# Side-chain replacements in a minibinder against a Phytophthora protein

The target is an exodeoxyribonuclease X-like C-terminal domain-containing protein from Phytophthora, possibly just one domain of it.

Target sequence: MSNELTFGKYKGTPIEEVYASDPGYCRWMHNQPSLNITENIKIFLHSEFLSNDNSYMMSWDKFKGKTLKQISRMDPNYIDWLRKSEFVIEKCPKLLQELN

Starting minibinder, 72 residues: NMSTAQRMEELLKKIIKGGEEALREAIREVEKMTKEELELFYQMASFFAENNPDNEDLKKLLRYLKEKMKRQ

The two are predicted to dock like this:
């Protein structure tokens, strides 16, 4: 099954790339139950939004307003830093819980 | 490319190691920080100061941050 969009401004683009660059467009597609997208794309969007909607949202620094799920795709080294930061480990228990 | 918070933690670690330029570098960074960044840096510096209570440069940094934040 193809993971590339067959219509719209992202025609021919893999869904993972579209989600990384334009998650709002992906959210719109997810909310359109009659949209003609492949089963691979439906599975990807359902999984990503279920996981993302339950994911911790950063309230500070570079990725304020982004969830840990989004950040792990955009800059995985930042997630690695959060896991190792003494400040996060000792002063951000809710964030730390969600990094594991 | 490091984020601001990553740079903040590295600066605080340099101050703990006792590098003579580290406090001056931190002050230069503070001058460029937004109100939100100052609040974060203050929280991080406070944590490191709690763990290094004899470090005079951390105390100086905390006083500088408090003063800067009052003017915001």
């Amino acid at each position: 099954m193809s993971n590339e969009l067959t219509f719209g401004k992202y025609k021919g683009t893999p869904i993972e790339e579209v989600y990384a660059s334009d998650p709002g467009y992906c959210r719109w597609m997810h909310n359109q139950p009659s949209l003609n997208i492949t089963e691979n794309i439906k599975i990807f969007l359902h999984s990503e939004f279920l996981s993302n909607d339950n994911s911790y949202m950063m309230s500070w620094d570079k990725f304020k307003g982004k969830t840990l799920k989004q950040i792990s795709r955009m800059d995985p080294n930042y997630i690695d830093w959060l896991r190792k930061s003494e400040f996060v480990i000792e002063k951000c228990p809710k964030l730390l819980q969600e990094l594991n | 490319n490091m984020s601001t918070a990553q740079r903040m933690e590295e600066l605080l670690k340099k101050i703990i190691k006792g590098g003579e330029e580290a406090l001056r570098e931190a002050i230069r960074e503070v001058e460029k920080m937004t109100k939100e960044e100052l609040e974060l840096f203050y929280q991080m510096a406070s944590f490191f100061a709690e763990n290094n209570p004899d470090n005079e440069d951390l105390k100086k940094l905390l006083r500088y941050l408090k003063e800067k934040m009052k003017r915001q």

The target's site combines aromatic residues (W60, Y78, W81, F87) with polar and charged ones (D61, K62, K64, S85, E86, E90, K91). The binder meets it with its N-terminal loop and helices 1 and 3. Nothing here comes from measurement: structures and outcomes alike are predictions. Each mutant is built on the current lead, the best design so far.

## 1. E9L/E50Q

Binder E9, in helix 1, hydrogen-bonds to target W81, S85 and the E86 backbone, while binder E50, in helix 3, forms a salt bridge with target K91. Scoring places this mutant's predicted binding far below the current lead's.

No reliable bound arrangement emerges. Leucine cannot make those hydrogen bonds and glutamine has no charge, so either loss could be responsible.

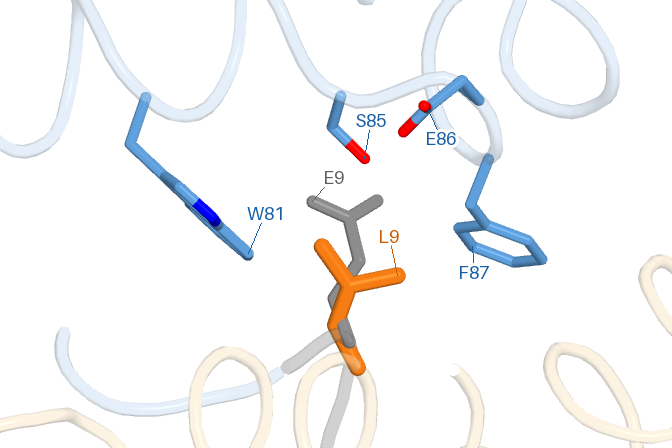
Binder E9L beside target W81, S85, E86 and F87, with the old side chain gray, the new one orange and target residues blue. The close-ups each come from a single predicted structure, whose polar contacts are dashed; the discussion ignores those that don't recur across predictions.

## 2. Q6N/E9D

Binder Q6 lies against target Y78 and W81, one helical turn from E9. Of the two designs, the current lead is predicted to bind far better.

Binder N6 reaches only target W81, and D9 merely grazes that ring, its hydrogen bonds gone. Each replacement keeps its functional group but is a carbon shorter, suggesting that reach matters here.

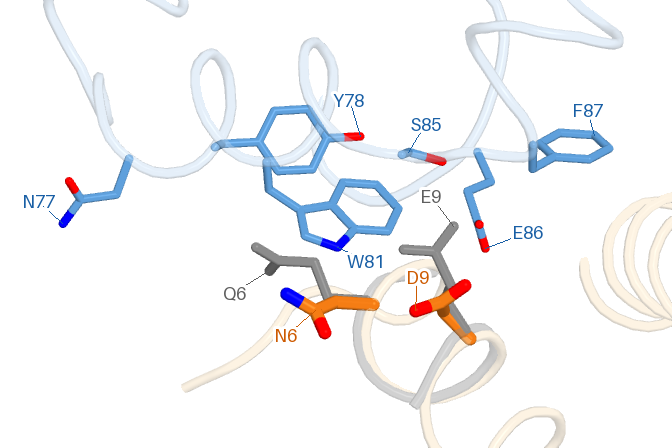
Binder Q6N/E9D with target Y78, W81, S85 and E86.

## 3. S3F/L40Y

In the binder's opening loop, S3 hydrogen-bonds to target D61 and touches K62 and Y78. Binder L40, in helix 3, rests on target W60 and F87. Modelled against the target, the mutant shows a large loss in affinity.

Its placement is too uncertain to read contacts from. Losing serine's hydroxyl is a plausible cost, but the tyrosine may also contribute.

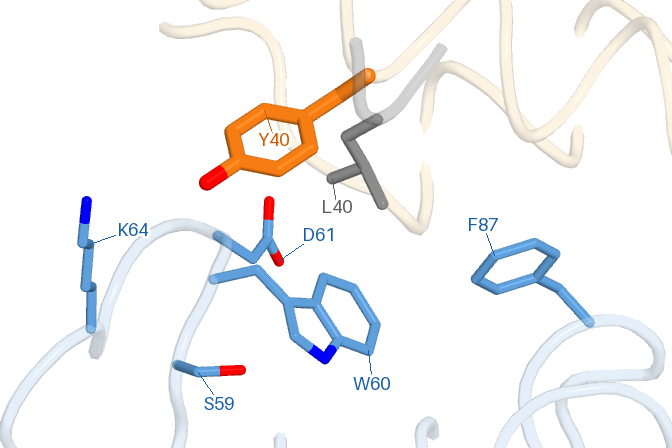
Binder L40Y near target W60, D61, K64 and F87.

## 4. N1E/L40W

Binder N1 only brushes target K62, whereas L40 spans target W60 and F87. For predicted binding, the pair is about neutral, and the current lead stays.

Binder E1 remains peripheral. W40 keeps target W60 but leaves F87, whose backbone gains a hydrogen bond from binder E9. Position 40 apparently accepts a large ring without clear benefit.

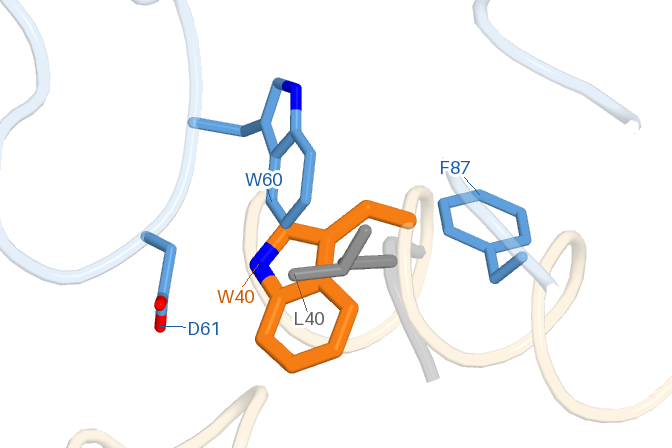
Binder L40W with target W60, D61 and F87.

## 5. E10L/N51K

Neither binder E10, in helix 1, nor N51, in helix 3, touches the target consistently. Scoring puts the mutant above the current lead in predicted affinity, so both replacements are carried forward.

L10 and K51 make no lasting contact either, so the interface does not explain the gain. An effect on the binder's own helices is possible.

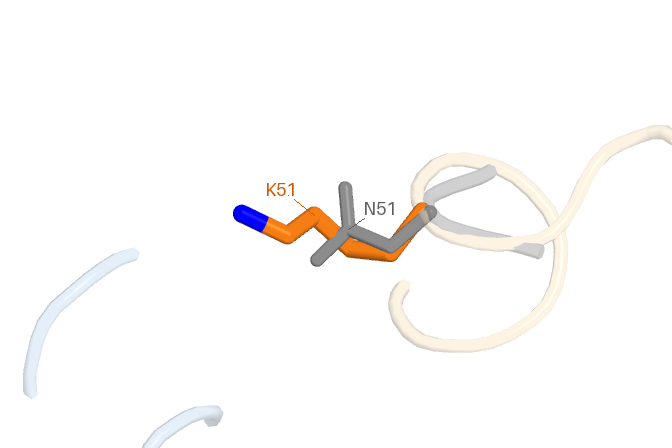
Binder N51K, with no target residue close enough to draw.

## 6. E9N/L40A/F47N

Binder E9 bonds to target W81 and S85, binder L40 contacts target W60 and F87, and binder F47 lies across target E86, F87, E90 and K91. Between mutant and current lead, the lead is expected to be much the stronger binder.

The mutant finds no convincing position on the target. Shrinking three interface side chains probably removes too much support, though their effects cannot be separated.

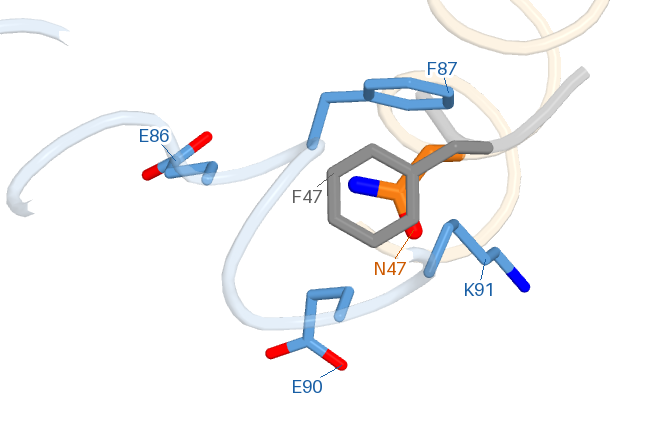
Binder F47N beside target E86, F87, E90 and K91.

## 7. E36D/F47W

In helix 3, binder E36 pairs with target K64, and F47 covers the target patch around F87. The computed result is a large drop in affinity.

D36 keeps the salt bridge, but W47 loses target F87. Binder E50 also parts from target K91, although E9 gains a bond to the target's E86 backbone. The larger ring may fit poorly, but a cost from D36 cannot be excluded.

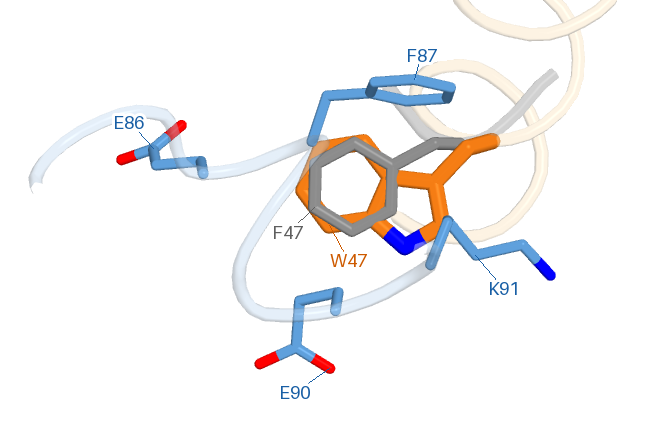
Binder F47W with target E86, F87, E90 and K91.

## 8. Q6E/E9H

Binder Q6 and E9 share target W81, also reaching target Y78 and S85 respectively. For binding, these replacements are predicted to be strongly detrimental.

Both new residues touch only W81, and position 9 loses its hydrogen bonds. Binder L40 leaves target F87. A new salt bridge from binder K13 to target E86 seems insufficient to compensate.

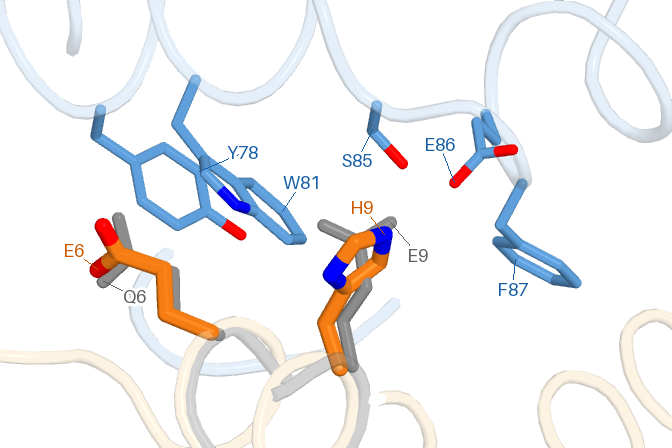
Binder Q6E/E9H near target Y78, W81, S85 and E86.

## 9. T4P/F47V

Binder T4, at the start of helix 1, makes a backbone hydrogen bond to target D61. Binder F47 contacts target E86, F87, E90 and K91. Scoring ranks the mutant's predicted binding above the current lead's, and it takes over.

P4 only skims target D61, and V47 keeps target E90 and K91. Binder E9 gains a bond to the target's E86 backbone, and binder K51 pairs with target E90, while binder E50 loses target K91. Proline may steady the helix start, or valine may let its neighbours settle closer.

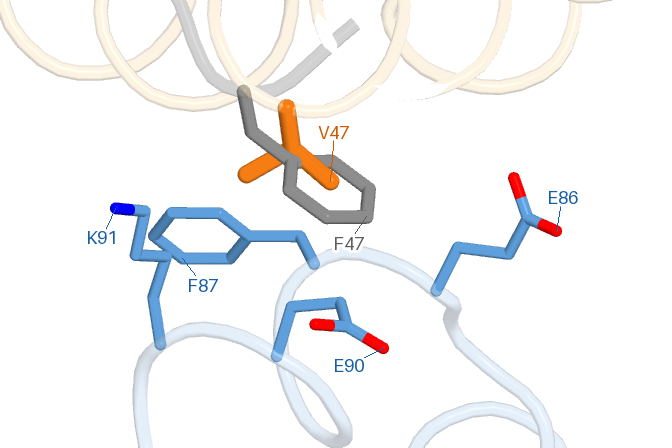
Binder F47V beside target E86, F87, E90 and K91.

## 10. E25A/Q43R/K70A

Binder Q43 leans on target F87, while E25 (helix 2) and K70 (helix 4) have no regular target partner. Neither mutant nor current lead is clearly the better predicted binder, so the lead stands.

R43 still meets target F87, probably because arginine, like glutamine, can lay its methylene groups against a ring.

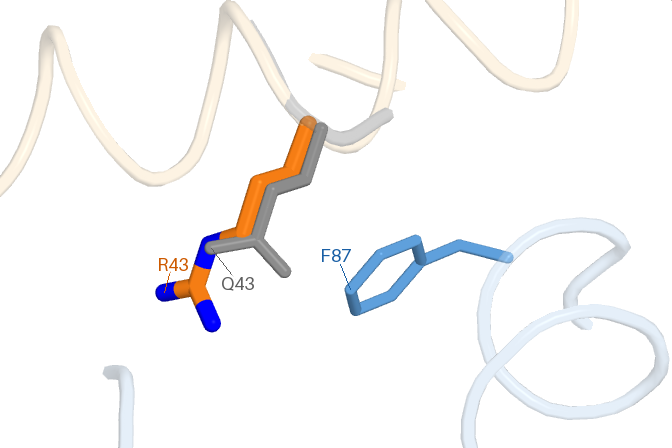
Binder Q43R with target F87.

## 11. A5V/Q6F

Binder A5 nestles among target W60, D61 and W81, its backbone bonded to D61. Binder Q6 touches target Y78 and W81. Scored against the target, this mutant shows a steep fall in predicted affinity.

V5 keeps alanine's contacts, but F6 loses target Y78 and binder E9 separates from target W81. Binder N1 gains a backbone bond to target K62. Extra bulk at either replaced position may shift helix 1.

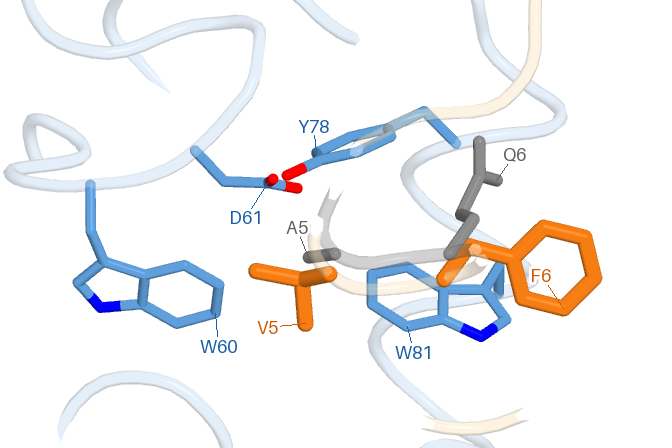
Binder A5V/Q6F among target W60, D61, Y78 and W81.

## 12. Q6M/V47D

Binder Q6 sits against target Y78 and W81, and binder V47 against target E90 and K91. The modelled effect on binding is detrimental.

M6 retains both rings. D47 keeps its neighbours too, but brings negative charge close to target E90. Binder K51 switches from target E90 to E86, and binder E50 regains target K91. Repulsion is the likelier cause, though it is not isolated.

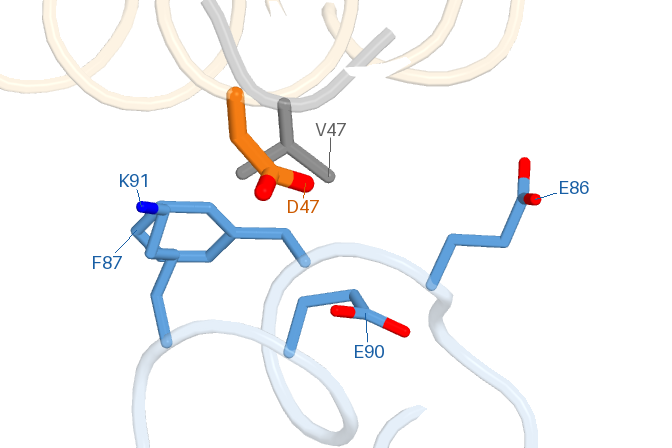
Binder V47D near target E86, F87, E90 and K91.

## 13. I27Q/Q43E/M44I

Binder Q43 and M44 both touch target F87, while I27, in helix 2, has no persistent target contact. Scoring places the mutant ahead in predicted binding, and all three replacements enter the current lead.

E43 and I44 stay on F87. Binder L40 trades target F87 for D61, and binder E9 loses its hydrogen bond to target W81. Isoleucine may offer the ring a firmer surface, but the contacts single out no cause.

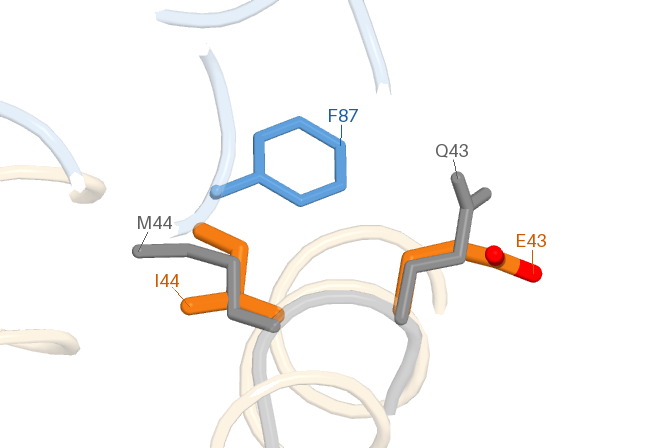
Binder Q43E/M44I with target F87.

## 14. E9N/E43I

Binder E9 now touches target W81 and bonds to S85 and the backbone of E86 and F87. Binder E43 rests against target F87. Of the two designs, the current lead has far higher predicted affinity.

N9 keeps only W81, and I43 makes no consistent contact. Binder A5 loses target W60, and binder F48 loses target E86. Asparagine probably lacks the length and charge to hold the target's backbone.

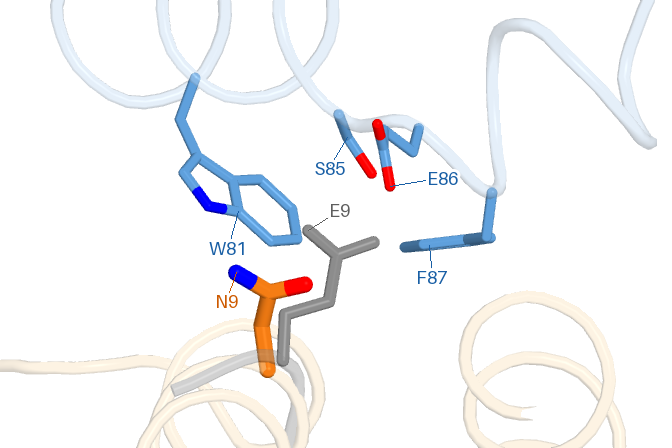
Binder E9N beside target W81, S85, E86 and F87.

## 15. E9I/K51E

Binder E9 supplies the hydrogen bonds around target S85, and binder K51 pairs with target E90. The mutant's computed affinity is much lower.

I9 touches only target W81, while E51 sets one acid near another, target E90. Binder S3 and Q6 lose target Y78, and binder L40 loses target D61. Lost bonds and repulsion plausibly both contribute.

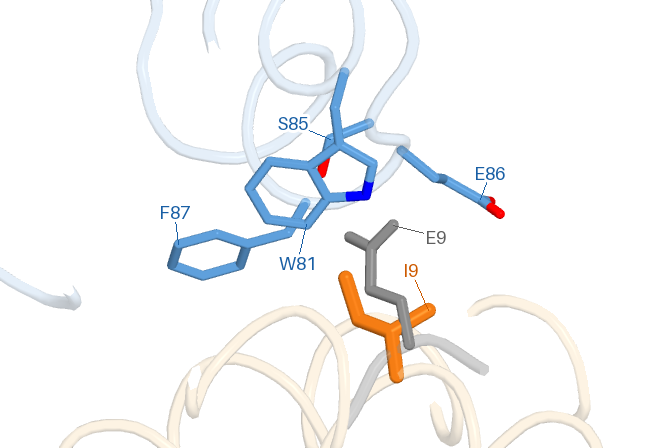
Binder E9I with target W81, S85, E86 and F87.

## 16. F48K/K51E

In helix 3, binder F48 lies against target E86, and K51 bridges to target E90. For binding, the pair is expected to be highly detrimental.

K48 forms a salt bridge with target E86, but E51 sits near both target acids, and binder E9 loses its bond to the target's F87 backbone. Repulsion, loss of the phenyl ring, or both may outweigh the new bridge.

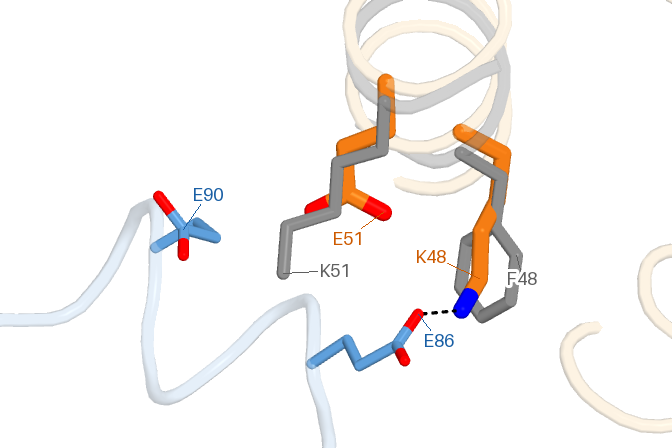
Binder F48K/K51E near target E86 and E90.

## What this target wants from a binder

The best design is mutant 13, which carries T4P/E10L/I27Q/Q43E/M44I/F47V/N51K and is predicted to bind far better than the start, with a confidently modelled interface.

Final sequence: NMSPAQRMELLLKKIIKGGEEALREAQREVEKMTKEELELFYEIASVFAEKNPDNEDLKKLLRYLKEKMKRQ

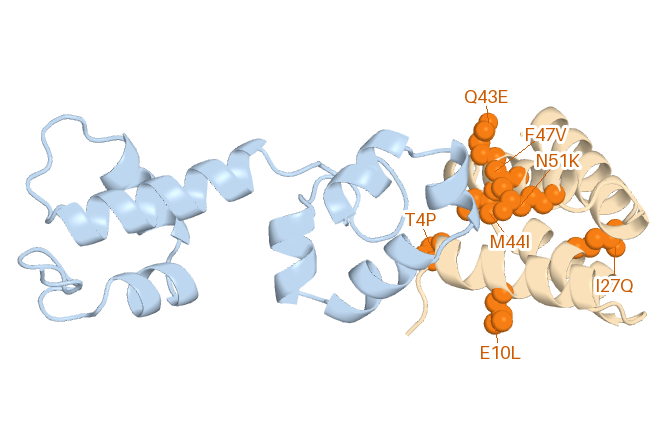
The final complex, with the target pale blue, the binder pale orange and side chains that differ from the start as orange spheres.

Around helix 1, the predictions favor glutamate at binder position 9, long enough to hydrogen-bond to target S85 and the adjoining backbone. Every mutant replacing it falls far behind, though each carries other replacements too. They also favor keeping small S3 and A5 beside target D61, and Q6 across target Y78 and W81.

On helix 3, they favor hydrophobic side chains at binder position 40 against target W60, and at 44 and 47 around target F87, with valine sufficient at 47. Position 43 accepts glutamine, arginine or glutamate, and binder F48 covers target E86. In the final model, binder E36, E50 and K51 pair with target K64, K91 and E90 respectively.

The predictions argue against combinations that shorten binder positions 6 and 9, crowd 5 and 6, enlarge 47, or put an acid at 47 or 51 near target E90.